We start from an 87-residue minibinder that lays its third and fourth helices, with their neighbouring loops, against a largely helical face of the chemotaxis protein CheX from Paenibacillaceae.

Here is the target: MEANFINPFLFSSVYVIESVIQIKPSIGKIKVSEIREIENTLLLKIGIVGQIERDVLFGFPKYMIMKIVSKMMGGYTVTEYDEMCQSALAELGNMITGNASSMLMDEGYKVDITPPNIIDDMTKYRGIKAFQIPLQIESIGEFNISITV

And here is the starting design: SRRRRFRRARRRNLRAASAFLDGVSPADFTVATLREPFGYLNRAAAEVLVLLYAKLQKTGLTKAEKKAPLLALIDRAFVVRNGKDAR

All structures and effects on binding come from a computer model rather than from measurements.

On the binder's helix 3, V48, L51, L52, K55 and L56 cover the region around the target's M73, Y76 and M84. On helix 4, R76 hydrogen-bonds to the target's backbone, while the tail beyond it passes the target's Y15. Each trial alters the best design so far, which we call the parent sequence.

In the first trial the changes are L56G and R76Y. L56 rests on the target's Y76, and R76 hydrogen-bonds to the backbone of the target's V20, K71 and M72. Predicted binding is far weaker, and the binder cannot be placed reliably. Losing either the leucine's packing or the arginine's bonds could be responsible.

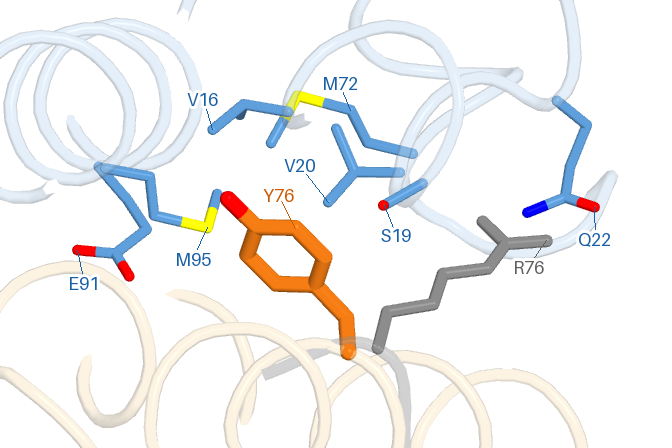
R76Y is overlaid on the parent pose near target V20, Q22 and M72, with the old side chain gray, the new one orange and target residues blue. Each close-up shows one of several predicted models, with close polar atoms joined by dashes; the text follows the consensus of the predictions, so the two can differ.

Next comes G83Y, at a tail glycine that only grazes the target's Y15. The change is predicted to be tolerated, with no real gain, so it is not kept. The new ring meets the target's F11, Y15, N99 and M103, but the binder's K84 loses its hold on that Y15, which may cancel the benefit.

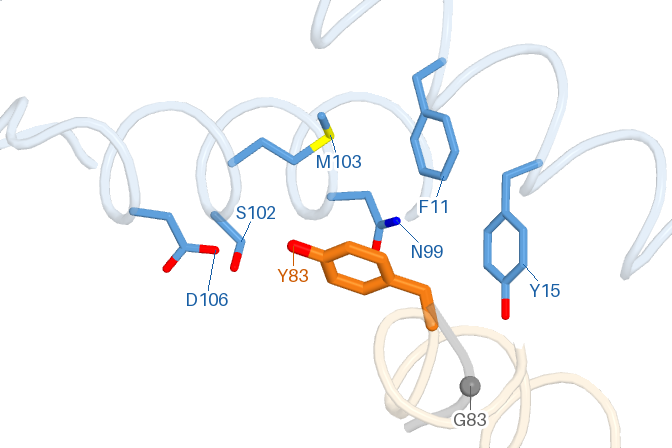
G83Y is shown with target F11, Y15, N99 and M103.

Trial three pairs K58R with V79R. K58 has no stable partner, while V79 makes a backbone hydrogen bond with the target's Y15. This variant ranks worse. R58 still finds no steady contact, and R79 merely brushes the target's Y15, S19 and Q22. The binder's K84 also stops packing there, so a looser grip on the target's Y15 is a plausible cause.

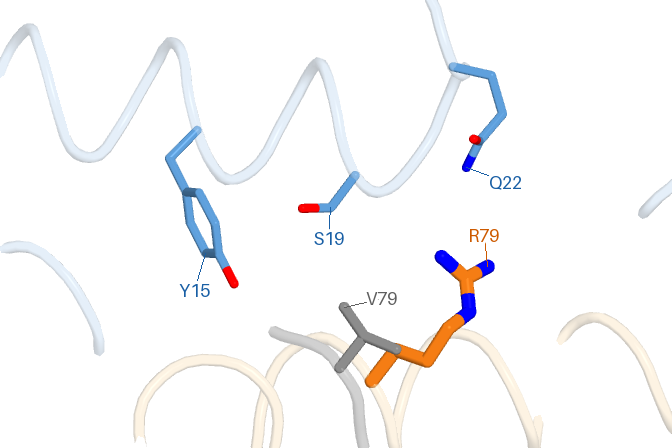
V79R appears beside target Y15, S19 and Q22.

Now take E47K and A72G, where the old residues lightly touch the target's S87 and G74, respectively. Predicted affinity is about the same, and the parent sequence stays. K47 forms a salt bridge with the target's E83, but the binder's R76 loses two of its bonds to the target backbone. Gain and loss may offset each other.

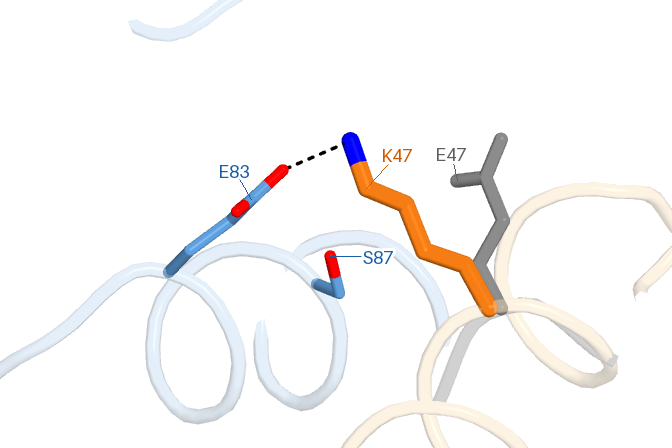
E47K is drawn with target E83 and S87.

Trial five is K55I. The lysine lies against the target's Y76 and M84 and forms a salt bridge with its D82. Predicted affinity decreases sharply, leaving no dependable pose to inspect. Lysine offers a long nonpolar stem with a charged tip, and a short, branched isoleucine probably cannot fill both roles.

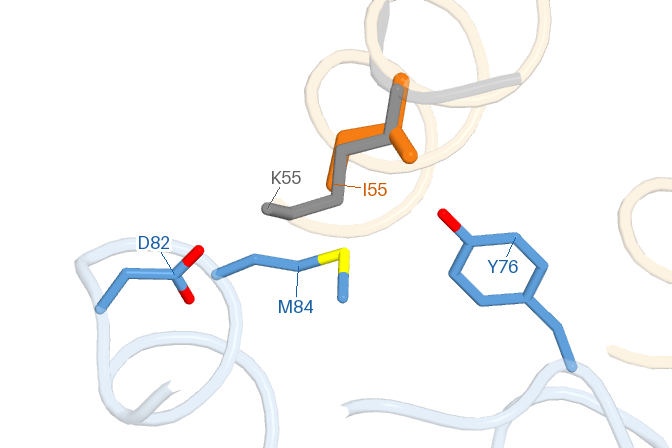
K55I is overlaid on the parent pose beside target Y76, D82 and M84.

We turn to L52Q with R76E. L52 sits among the target's M73, Y76 and M84, and R76 supplies those bonds to the target backbone. The pair is predicted to be severely damaging, and its placement is uncertain. Glutamine brings a polar group into a greasy patch, and glutamate cannot donate hydrogen bonds to backbone carbonyls, so either might be at fault.

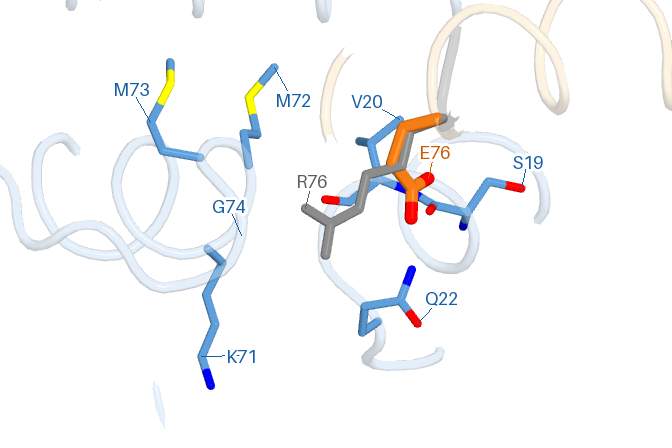
R76E is superimposed on the parent pose near target V20, K71 and M72.

In trial seven, L51Y replaces a leucine that leans on the target's E83 and M84. It ranks about level with the parent sequence and is not carried forward. Tyrosine keeps both contacts and adds the target's S87, which also gains a hydrogen bond from the binder's E47. There seems to be room for a ring here, but little reward.

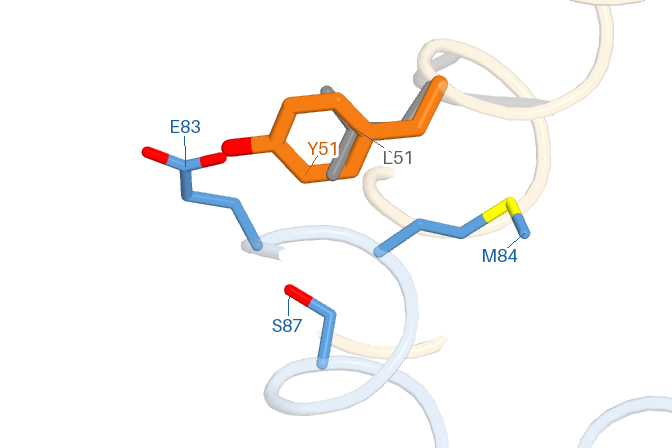
L51Y is shown with target E83, M84 and S87.

What about V80F, where the valine touches the target's M95? Predicted binding is weaker. Phenylalanine keeps that contact and reaches the target's V16, yet the binder's V79 and K84 both lose their backbone hydrogen bonds with the target's Y15. The extra bulk probably nudges this end of the binder out of position.

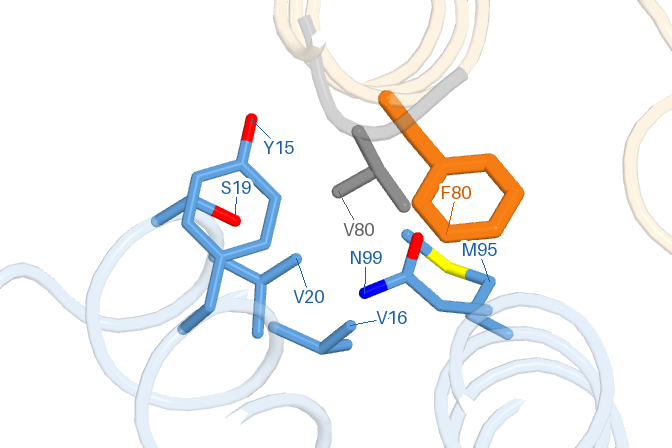
V80F appears among target Y15, V16 and M95.

Trial nine, L52M, returns to the leucine between the target's M73, Y76 and M84. Predicted binding is essentially unchanged, so we keep the parent sequence. M52 holds on to both target methionines, though it lets go of the tyrosine. A flexible hydrophobic residue of similar size apparently serves about as well.

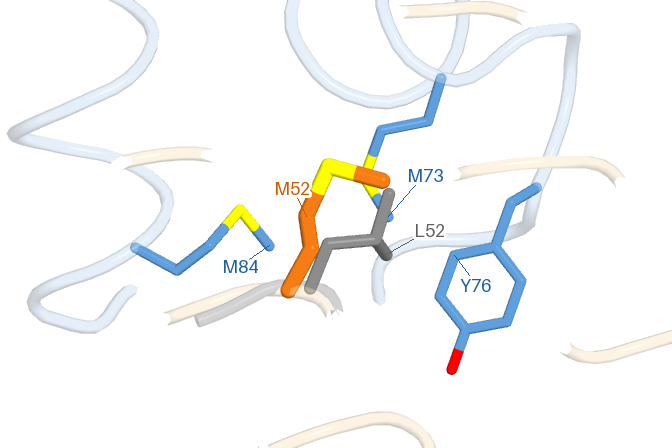
L52M is drawn with target M73, Y76 and M84.

Next is K84D, at a tail lysine that lies against the target's Y15 and shares a backbone hydrogen bond with it. Predicted affinity increases, and this variant becomes the parent sequence. D84 only skims the target's Y15 and N99. Elsewhere in the binder, V79 loses its hydrogen bond and P69 replaces L73 against the target's M73. These contacts do not explain the improvement.

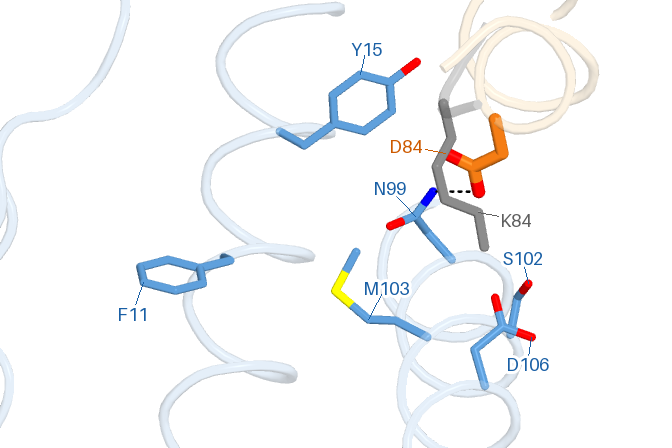
K84D is shown near target F11, Y15 and N99.

With D84 in place, trial eleven makes A45Y, at an alanine that sits against the target's E91. It ranks far worse. The tyrosine retains that contact and adds the target's M95, so the contacts alone give no clear reason. Perhaps the helices approach too closely here to take a large ring comfortably.

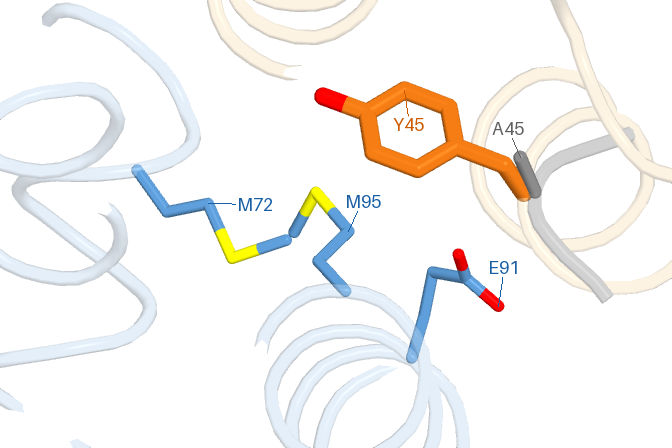
A45Y appears with target M72, E91 and M95.

Then comes L56M, at the leucine resting on the target's Y76. This change is predicted to be damaging. Methionine still meets the ring, and a few contacts even appear elsewhere, so the cause is unclear. Leucine's branched, less flexible shape may simply fit better.

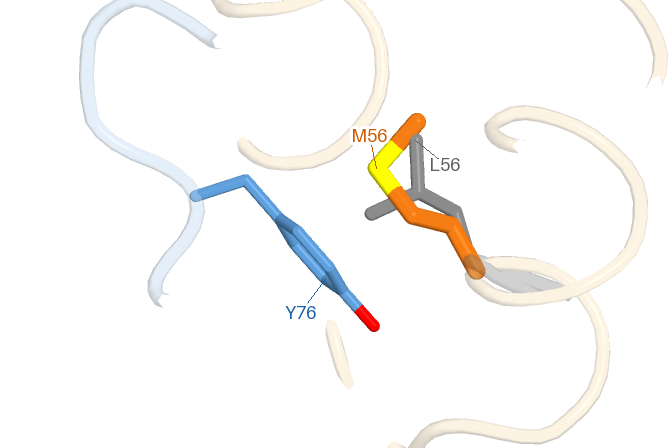
L56M is drawn beside target Y76.

Trial thirteen combines L56F with R76V, altering both the contact with the target's Y76 and the residue bonded to the target backbone. Predicted binding is much weaker. F56 still touches the tyrosine, though the binder's L52 no longer does. V76 lies against the target's V20 and M95 but makes none of the arginine's hydrogen bonds. Their loss is a likely cost, although we cannot separate the two changes.

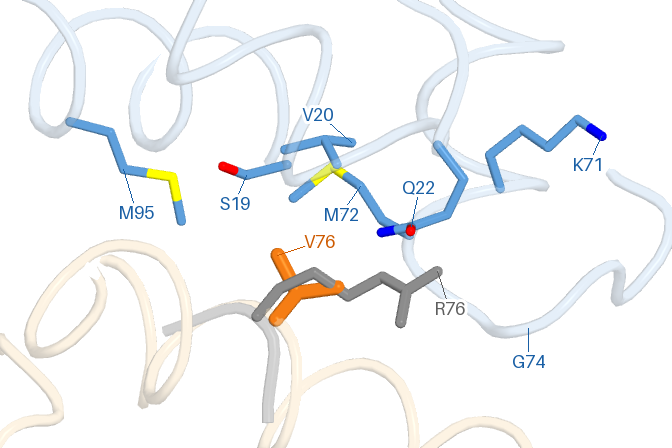
R76V is shown with target V20, K71, M72 and M95.

In trial fourteen, L56F comes with L73P. L56 contacts the target's Y76, while L73 now only grazes the target's M72 and M73. The variant ranks far below the parent sequence, and no trustworthy pose emerges. Proline may disrupt helix 4, and the larger ring at position 56 could contribute too.

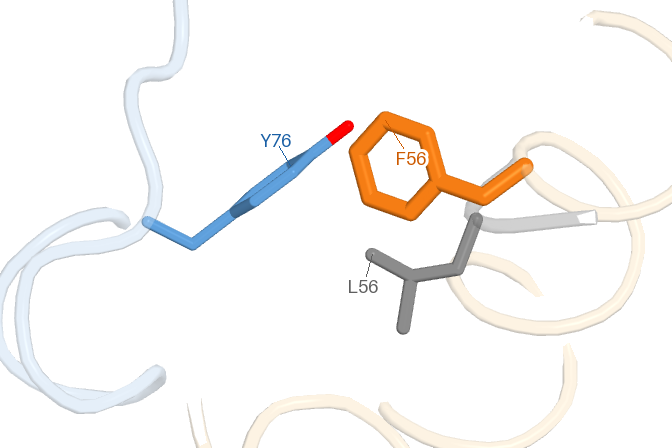
L56F is overlaid on the parent pose next to target Y76.

Now consider L51N with R76D. L51 covers the target's E83 and M84, and R76 bonds to the backbone of the target's V20, K71 and M72. Predicted affinity decreases greatly, with no reliable arrangement of the two proteins. A short, negative aspartate is probably a poor partner for backbone carbonyls, and asparagine may also give up useful nonpolar contact.

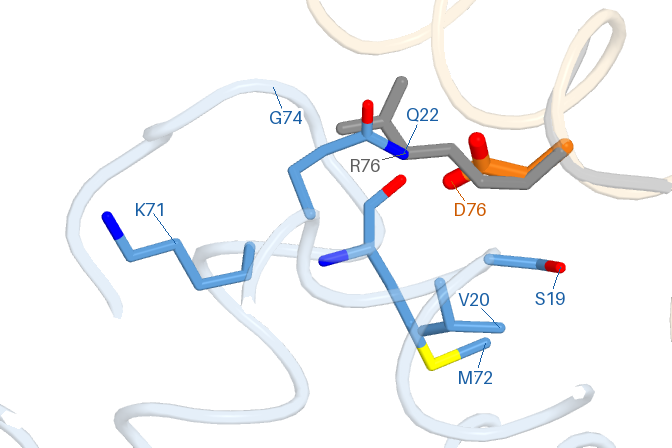
R76D is superimposed on the parent pose near target V20, K71 and M72.

Trial sixteen brings A44I and A77L. A44 scarcely reaches the target's E91 and N94, and A77 just brushes its M95. Together they are predicted to be advantageous, and both are kept. I44 settles against the target's E91 and P116, and L77 against its M95. The binder's N42 regains a hydrogen bond to the target's E91, while R76 loses the one to the target's M72. The larger side chains probably fill spare space, though neither can be credited alone.

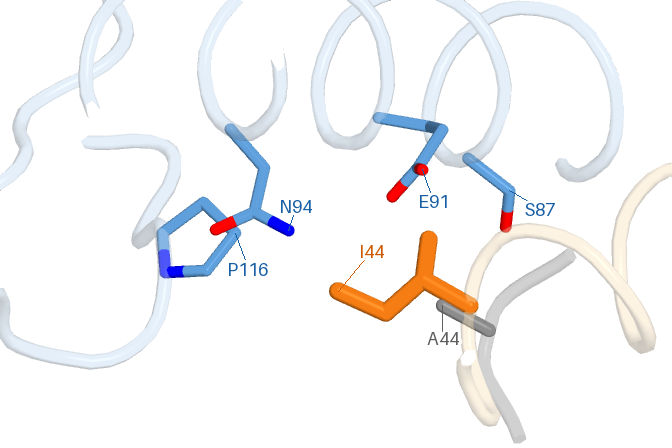
A44I appears with target E91, N94 and P116.

The best design overall therefore carries A44I, A77L and K84D. It ranks far better than the start, and its interface is predicted with confidence.

Its sequence is: SRRRRFRRARRRNLRAASAFLDGVSPADFTVATLREPFGYLNRIAAEVLVLLYAKLQKTGLTKAEKKAPLLALIDRLFVVRNGDDAR

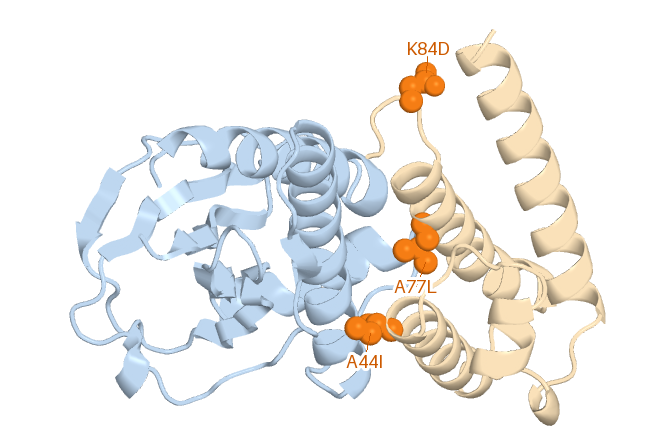
The whole final complex is shown with the target pale blue, the binder pale orange and the side chains that differ from the start as orange spheres.

So what does CheX want from a binder? Along helix 3, the predictions favor hydrophobic side chains at 48, 51, 52 and 56, around the target's M73, Y76 and M84. Tyrosine is tolerated at binder position 51 and methionine at 52, while 56 does best with leucine. Position 55 favors lysine, which both packs and, in the final model, pairs with the target's E80 and D82.

On helix 4, they favor arginine at 76 for its bonds to the target backbone, with the caveat that every replacement came with a second change. They also favor isoleucine at 44 together with leucine at 77, reaching the target's P116 and M95, and aspartate at 84. That final tail lies across the target's F11 and Y15, with the binder's R87 forming a salt bridge to the target's D106.

The predictions argue against large rings at binder positions 45 and 80 and, less directly, against arginine at 79 or proline within helix 4. Extra contacts alone are a poor guide: added bulk seems to pay only where there is room for it and the main anchors stay in place.